Q: The target is a tetratrico peptide repeat group 5 domain-containing protein from Gammaproteobacteria.

Target sequence: MDDNLEVAIQLREQGQFKESRNVLHALIDAKQDIAQAHLHIAWSYDSQGFEREAVEHYELALSGELSLEDRFDALLGLASTLRSLGQYQKALTFFEQAVSEYPSAKQILPFYSMCLYNLGRHKQAITILLNLLIEETDNQAILNYQSAIKIYAQDIDKTW

Starting minibinder: MSRRERREREQLDRSLRKLGRSFGKNGSPSARIFASLVILVLRVMFPDDSDAIQEFEEEIMEAI

In silico complex, binder last:
């Protein structure tokens, strides 16, 4: 990471979003770290709630060369931003791509479940969340109900 | 806090701010129950990020 990218990051963290983007656009104009610069421009817009602008730059970042870590952040950021704009099916495509490329990254799953819920896929969304609860909790009171929770994670409407 | 940890917290915060918009508009009881389950799971998965999750929970409660 060069000094100019670090300057842009610090400007964003200080709330100087336009100044941060000016530095990042200079990197793009100099043909340095183009995809990475777009990712950070997207984060700058995203932090300000300028979601349509953020989407444009997430897509530009993903069209270029990103490290594995940067690609993960771009996919999750794009998917989450598309969901907030009401573009649920397009967001789902990117959530599914993130899950496919990063199968151990469980932090995707709560946000993926929200997108499924928005699309009316409530049982699938609840299944994801109940399985996460069992897998991640160390609370013995919850674990005492693990067998029942697993059954309802497969079919929330189950009757006995 | 390392720079990687700060980056991850910022990403979580941005994603959480977006969650409230979808549920606040309609205020349906089933959407609020689902959001409560999401909050519970997030607290279990990210115990060190309770401030960001608390802000999301407060937004949901205000929409009620």
């Amino acid at each position: 990471m060069d000094d100019n990218l670090e300057v842009a990051i610090q400007l964003r963290e200080q709330g100087q979003f336009k100044e941060s983007r000016n530095v990042l656009h200079a990197l793009i104009d100099a043909k340095q770290d183009i995809a990475q610069a777009h990712l950070h421009i997207a984060w700058s817009y995203d932090s300000q709630g300028f979601e349509r602008e953020a989407v444009e730059h997430y897509e530009l970042a993903l069209s270029g060369e990103l490290s594995l870590e940067d690609r993960f952040d771009a996919l999750l950021g794009l998917a989450s931003t598309l969901r907030s704009l009401g573009q649920y099916q397009k967001a789902l495509t990117f959530f599914e791509q993130a899950v496919s490329e990063y199968p151990s990254a469980k932090q995707i799953l709560p946000f993926y479940s929200m997108c499924l819920y928005n699309l009316g896929r409530h049982k699938q969304a609840i299944t994801i969340l109940l399985n996460l609860l069992i897998e991640e909790t160390d609370n013995q009171a919850i674990l005492n109900y693990q067998s029942a929770i697993k059954i309802y994670a497969q079919d929330i409407d189950k009757t006995w | 806090m390392s720079r990687r940890e700060r980056r991850e917290r910022e990403q979580l915060d941005r994603s959480l701010r977006k969650l409230g918009r979808s549920f606040g508009k309609n205020g349906s009881p089933s959407a609020r129950i689902f959001a409560s389950l999401v909050i519970l799971v997030l607290r279990v998965m990210f115990p060190d990020d309770s401030d960001a999750i608390q802000e999301f929970e407060e937004e949901i409660m205000e929409a009620i």

A: All structures and binding outcomes here are predictions, with no measurements behind them.

Q: The first trial makes S15Q and L37F in the binder. Ser15, on helix 1, touches target Phe111, while Leu37, on helix 2, lies against target Leu129 and Leu130. What happens?

A: The pair is predicted to be highly beneficial, so this design becomes the parent, the best so far and the base for further edits. Gln15 keeps the contact with target Phe111, reaches Leu76 and hydrogen-bonds to Ser80. Phe37 covers the same two leucines. Longer reach and a broader nonpolar surface could both contribute.

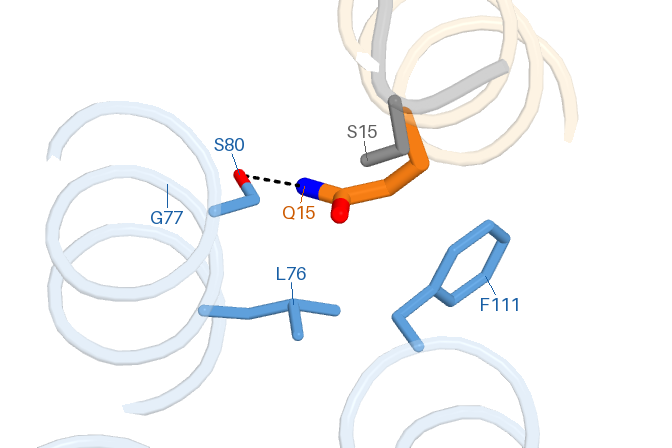
S15Q, with the old side chain gray, the new one orange, and target Leu76, Gly77, Ser80 and Phe111 blue. The close-ups each come from a single predicted structure, whose polar contacts are dashed; the text follows the consensus of the predictions, so the two can differ.

Q: What about A31F with A52I? Binder Ala31 has a backbone hydrogen bond to target Tyr117, and Ala52, on helix 3, has no consistent target contact.

A: They are expected to help, and both enter the parent. Phe31 keeps the backbone bond and lays its ring against target Met114 and Tyr117, while Ile52 still has no lasting partner. The added packing is a plausible cause, but an effect of Ile52 on the binder's fold cannot be excluded.

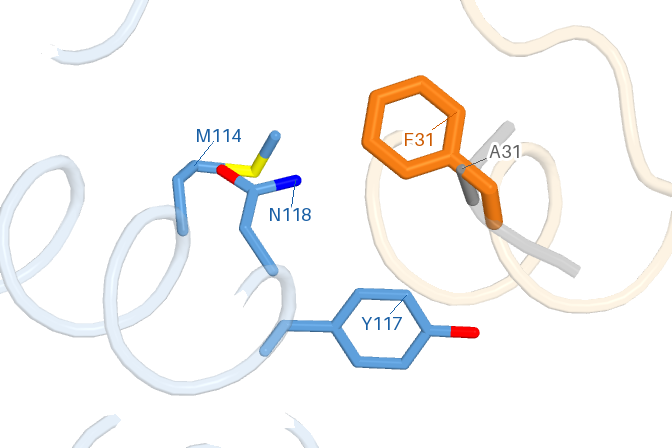
A31F beside target Met114, Tyr117 and Asn118.

Q: Binder Arg14 rests against target Trp43 and Asp46, near the like-charged Arg12. Binder Lys25 hydrogen-bonds to the backbone of target Ser84. How do R14F and K25M fare?

A: This is expected to be a weaker binder, so the parent stands. Phe14 contacts target Trp43 and Ser47, and Met25 only grazes Ser84. Losing a hydrogen bond and a positive charge beside target Asp46 may outweigh any relief from repulsion.

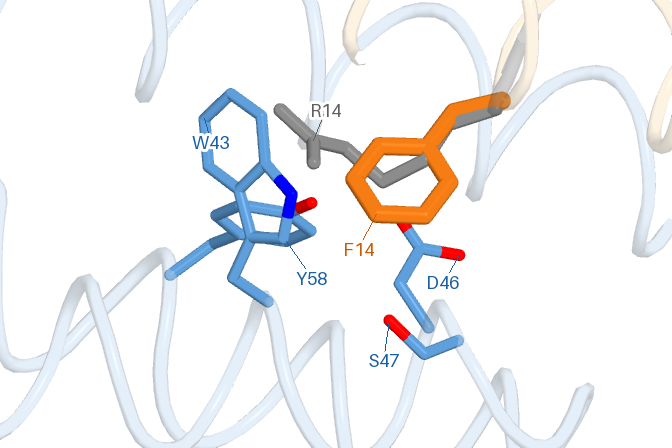
R14F among target Trp43, Asp46, Ser47 and Tyr58.

Q: Next are F37Y and M45Y on helix 2. Phe37 touches target Leu129 and Leu130, and Met45 sits among target Lys106, Pro110, Leu132 and Glu136.

A: These edits are predicted to be strongly deleterious and are dropped. Tyr37 hardly reaches target Leu129. Tyr45 gains hydrogen bonds to target Gln107 but leaves Pro110 and Leu132. The new polar bonds apparently cannot repay the nonpolar packing lost at both positions.

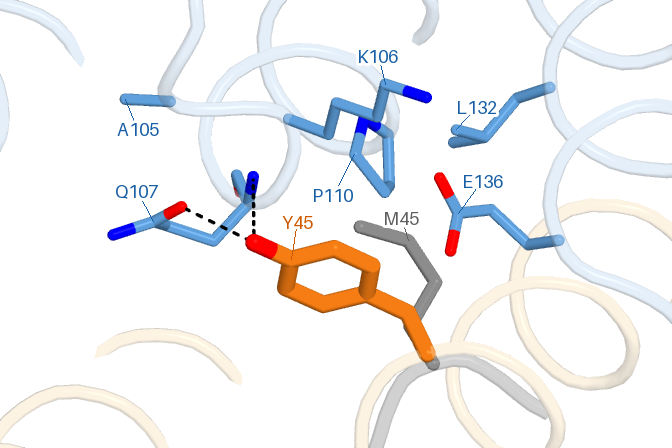
M45Y with target Lys106, Gln107, Pro110, Leu132 and Glu136.

Q: Binder Ser22 hydrogen-bonds to target Arg83. What does S22Q do?

A: It is predicted to be neutral, and serine stays. Gln22 makes the same bond, suggesting that either a short or a long polar side chain can serve this arginine.

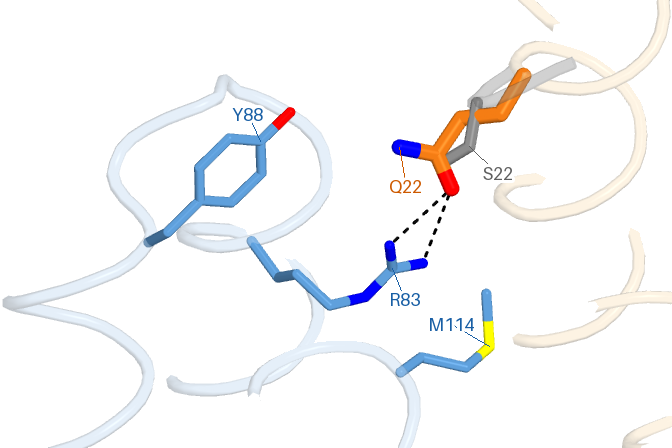
S22Q near target Arg83, Tyr88 and Met114.

Q: And R6M with L42F? Arg6, on helix 1, forms a salt bridge with target Glu13. Leu42, on helix 2, nestles against target Pro110 and Phe111.

A: The combination is expected to hurt badly and is not kept. Met6 loses the bridge and finds no regular partner, while Phe42 keeps leucine's neighbors. The missing charge pair, the bulkier ring or both could be responsible.

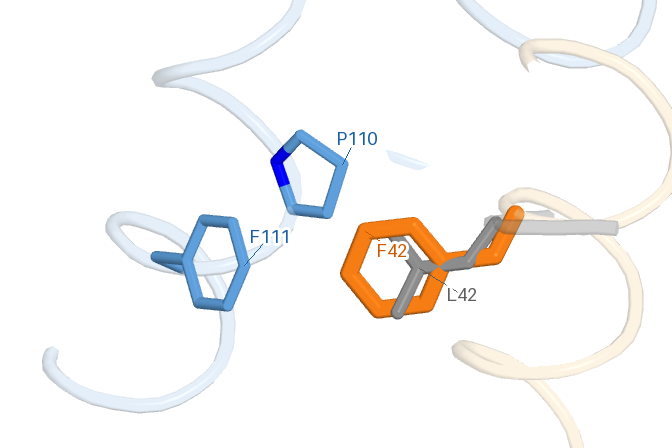
L42F against target Pro110 and Phe111.

Q: Binder Gln15 hydrogen-bonds to target Ser80 and touches Phe111. How does Q15E compare?

A: The predicted effect is neutral, so the parent retains glutamine. Glu15 preserves both contacts, although its charge lies near the negative target Asp46. Its similar length and ability to accept a hydrogen bond seem to be enough.

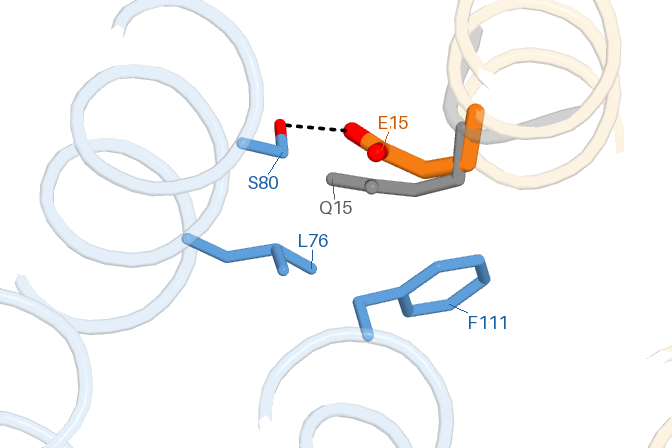
Q15E with target Leu76, Ser80 and Phe111.

Q: What follows from L42P, at the binder leucine facing target Pro110 and Phe111?

A: A far weaker binder is expected, and the edit is discarded. The binder cannot be placed reliably on the target, so there are no new contacts to describe. Proline lacks the backbone hydrogen that a helix uses for bonding and may disrupt helix 2.

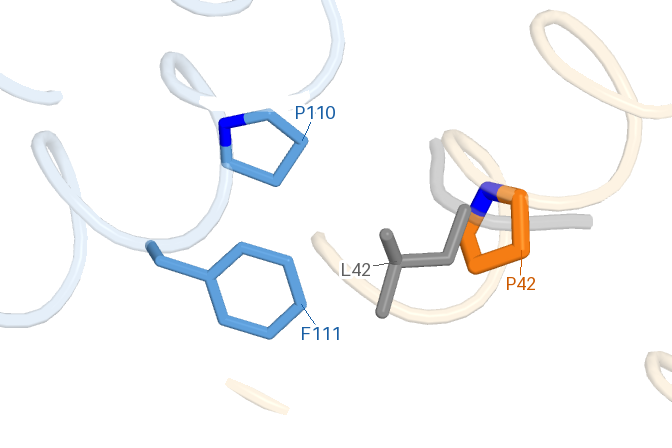
L42P shown with target Pro110 and Phe111.

Q: Another trial pairs Q11L with F37Y. Binder Gln11 touches target Leu76, and binder Phe37 covers target Leu129 and Leu130.

A: Together they are predicted to be deleterious, leaving the parent unchanged. Leu11 still meets target Leu76, but Tyr37 holds only Leu129. Both designs with Tyr37 lose contact here, hinting that a hydroxyl suits this nonpolar patch poorly, though neither isolates that edit.

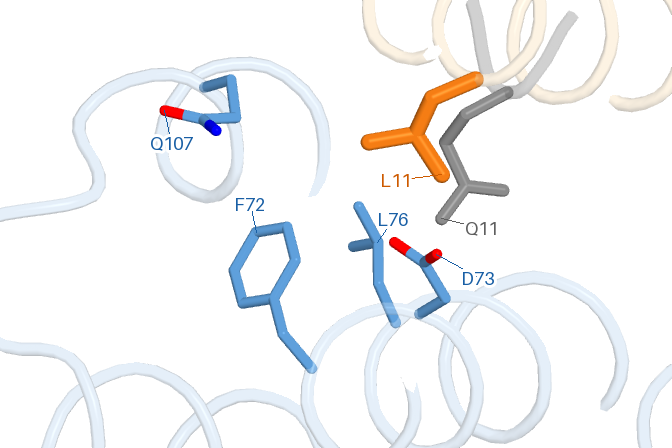
Q11L near target Phe72, Asp73, Leu76 and Gln107.

Q: How about Q15T and F46M? Binder Gln15 engages target Ser80 and Phe111, while Phe46, in a binder loop, leans on target Gln107.

A: They are expected to hurt considerably, and neither is retained. Thr15 touches target Phe111 but loses the Ser80 bond, and Met46 still meets target Gln107. Threonine may be too short to span both partners, although removing the ring at position 46 could also matter.

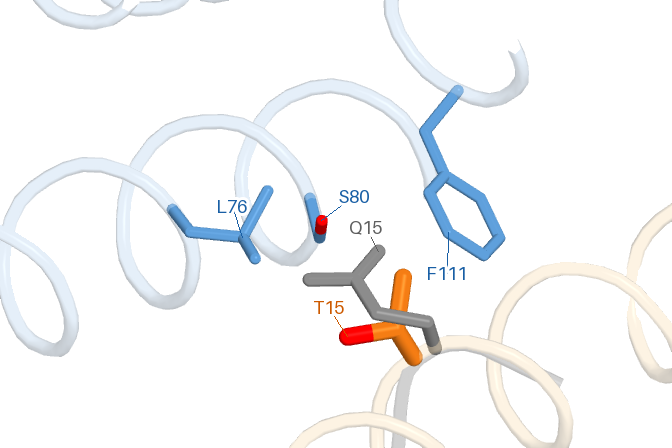
Q15T beside target Leu76, Ser80 and Phe111.

Q: Take Q11E with L42Q. Binder Gln11 contacts target Leu76, and binder Leu42 contacts target Pro110 and Phe111.

A: This pair is predicted to be very deleterious, so the parent holds. Glu11 only brushes target Trp43 and Leu76, while Gln42 stays against target Pro110 and Phe111. Burying an amide against nonpolar rings is probably costly, and glutamate may be unwelcome near the target's acidic residues.

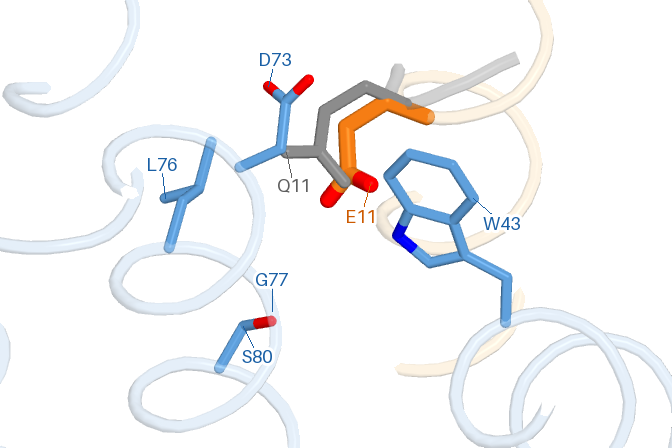
Q11E among target Trp43, Asp73, Leu76, Gly77 and Ser80.

Q: Binder Arg7 lies along target Trp43 and Glu69 and forms salt bridges with Asp70 and Asp73. What does R7K change?

A: The edit is predicted to be neutral and is not adopted. Lys7 keeps the contact with target Trp43 and the bridge to Asp73. Those may be the interactions that matter most here, since the others go at little apparent cost.

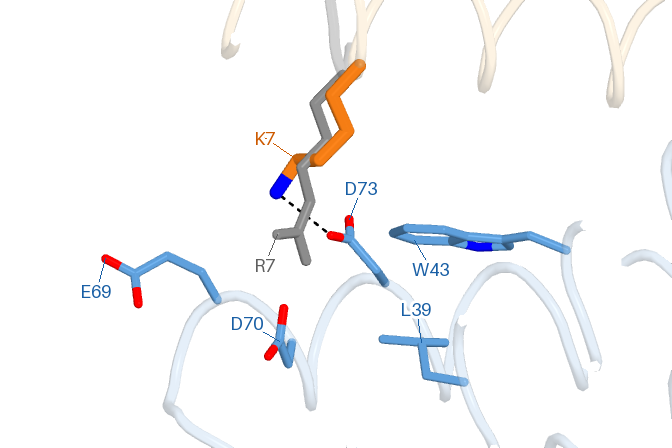
R7K with target Trp43, Glu69, Asp70 and Asp73.

Q: R7H changes that same arginine, this time alongside K18N. Binder Lys18 forms a salt bridge with target Asp46 and lies across Ser80, Thr81 and Ser84. What is the result?

A: The design is expected to be a weaker binder and is set aside. His7 touches target Trp43 and hydrogen-bonds to Asp73, while Asn18 retains only target Ser80. Both positions lose their salt bridges, a likely cost against this acidic surface.

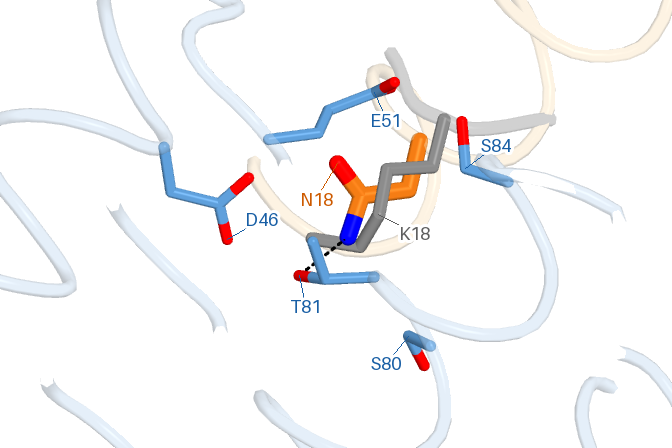
K18N near target Asp46, Glu51, Ser80, Thr81 and Ser84.

Q: What about A35Q with L42F? On helix 2, Ala35 just skims target Met114, and Leu42 meets target Pro110 and Phe111.

A: A strongly deleterious effect is predicted, so neither goes forward. Gln35 makes no persistent target contact, and Phe42 keeps the same partners. Phe42 now appears in two poor designs, which casts suspicion on it, but each carries another edit.

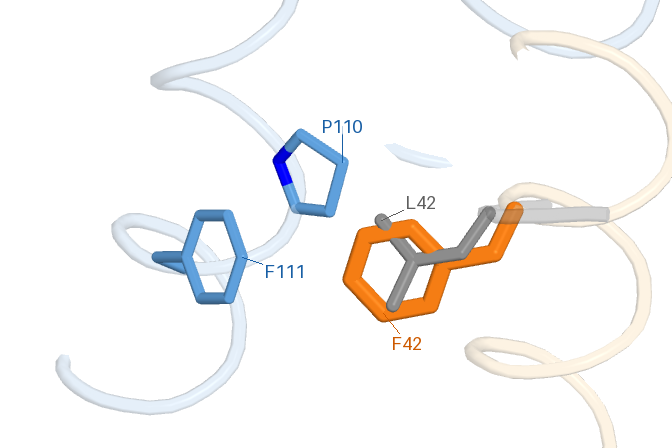
L42F next to target Pro110 and Phe111.

Q: And L42F alone, replacing the leucine against target Pro110 and Phe111?

A: By itself it is expected to hurt greatly, and leucine stays. This edit could therefore account for both earlier losses involving it. Phe42 touches the same target residues, so its partners do not explain the drop. The rigid ring may simply fit the space badly.

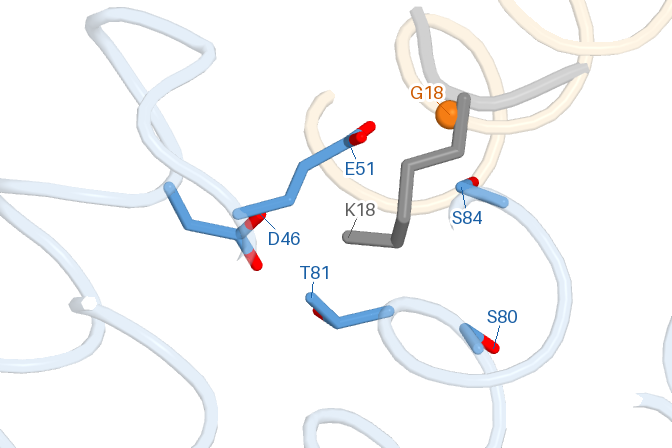
L42F facing target Pro110 and Phe111.

Q: K18G changes the binder lysine that pairs with target Asp46 and contacts Ser80, Thr81 and Ser84. How does it do?

A: It is predicted to be deleterious, so the parent keeps lysine. Gly18 has only faint contact with target Arg83 and Ser84. The lost salt bridge and packing probably matter, as they may with asparagine, and glycine can also loosen a helix.

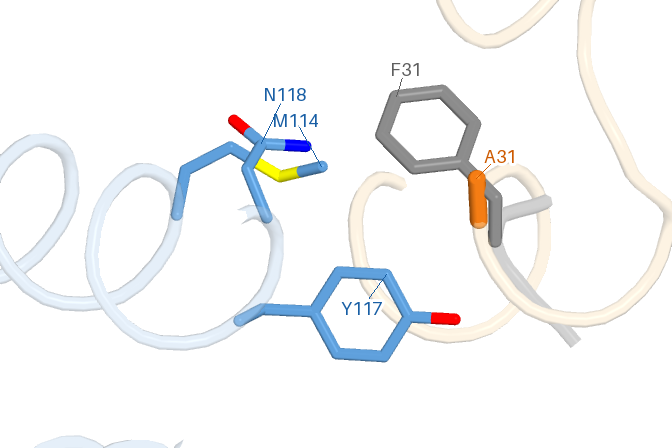
K18G with target Asp46, Glu51, Ser80, Thr81 and Ser84.

Q: Now F31A and L42V. Binder Phe31 covers target Met114 and Tyr117, with a backbone bond to the latter. Binder Leu42 adjoins target Pro110 and Phe111.

A: The pair is predicted to be neutral, and the parent is unchanged. Ala31 keeps just the backbone bond, while Val42 reaches both of leucine's partners. Position 42 seems to tolerate a smaller aliphatic residue, and the Phe31 ring looks dispensable in this setting, though the edits could offset each other.

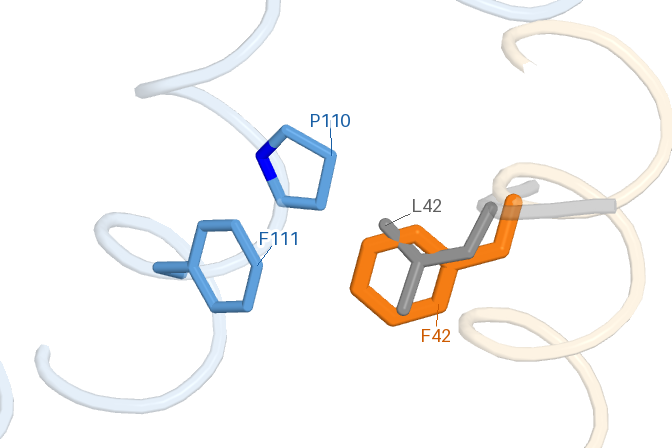
F31A beside target Met114, Tyr117 and Asn118.

Q: Leu19, on the binder's helix 1, touches target Met114. What is the effect of L19F?

A: It is expected to hurt and is left out. Phe19 also touches target Met114, so the contacts offer no explanation. An aromatic ring may be too bulky here.

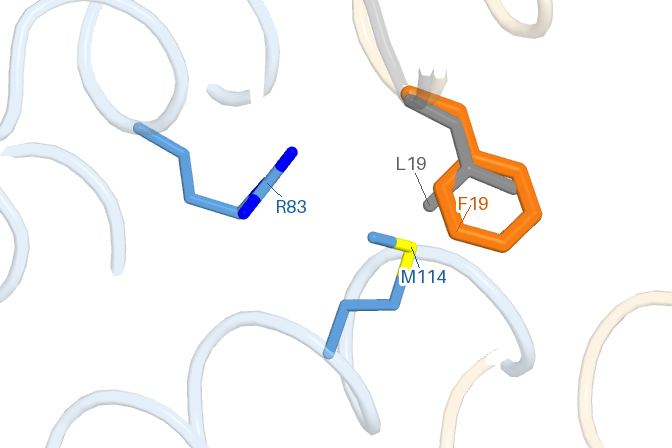
L19F near target Arg83 and Met114.

Q: And L19I, at the same leucine beside target Met114?

A: This is expected to be a stronger binder, and it becomes the parent. Ile19 again contacts target Met114, with no new partner to explain the gain. Isoleucine is leucine's size but branches nearer the backbone, which may give a closer fit.

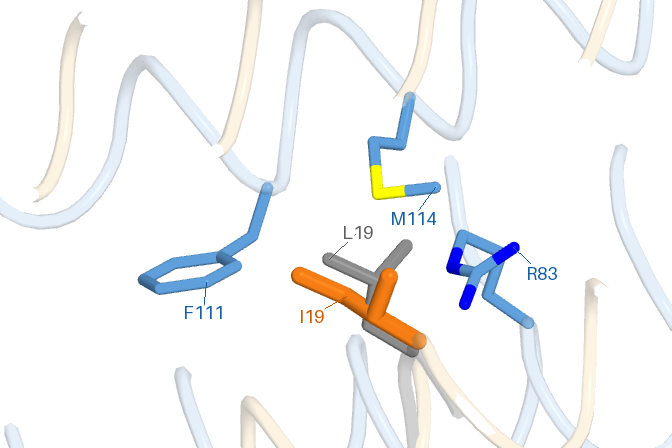
L19I with target Arg83, Phe111 and Met114.

Q: Which design is best overall?

A: The one carrying S15Q, L19I, A31F, L37F and A52I. It is expected to be a much stronger binder than the start, and its interface is predicted with confidence.

Final sequence: MSRRERREREQLDRQLRKIGRSFGKNGSPSFRIFASFVILVLRVMFPDDSDIIQEFEEEIMEAI

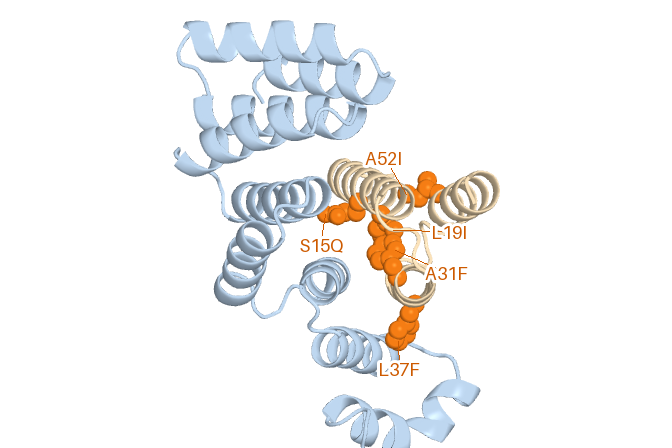
The whole final complex, with the target pale blue, the binder pale orange and side chains that differ from the start as orange spheres.

Q: What does this target want from a binder?

A: The predictions favor a largely charged helix 1 and a largely nonpolar helix 2. On helix 1, binder Arg3, Arg6, Arg7, Lys18 and Arg21 pair with target Glu6, Glu13, Asp73, Asp46 and Glu51, respectively, and lysine also serves at position 7. Position 15 suits glutamine or glutamate, long enough to bond with target Ser80 while touching Phe111. Position 19 favors isoleucine against target Met114.

On helix 2, binder Phe31, Phe34, Phe37, Val38 and Val41 cover a surface that includes target Met114, Tyr117, Leu129, Leu130 and Leu132, although no trial varies positions 34, 38 or 41. Binder Met45 and a modest aliphatic residue at 42, leucine or perhaps valine, meet target Pro110.

The predictions argue most clearly against phenylalanine or proline at binder position 42, and also against phenylalanine at 19 and glycine at 18. Paired edits give less certain warnings against tyrosine at 37 or 45, glutamine at 42, threonine at 15, and stripping positive charges from helix 1.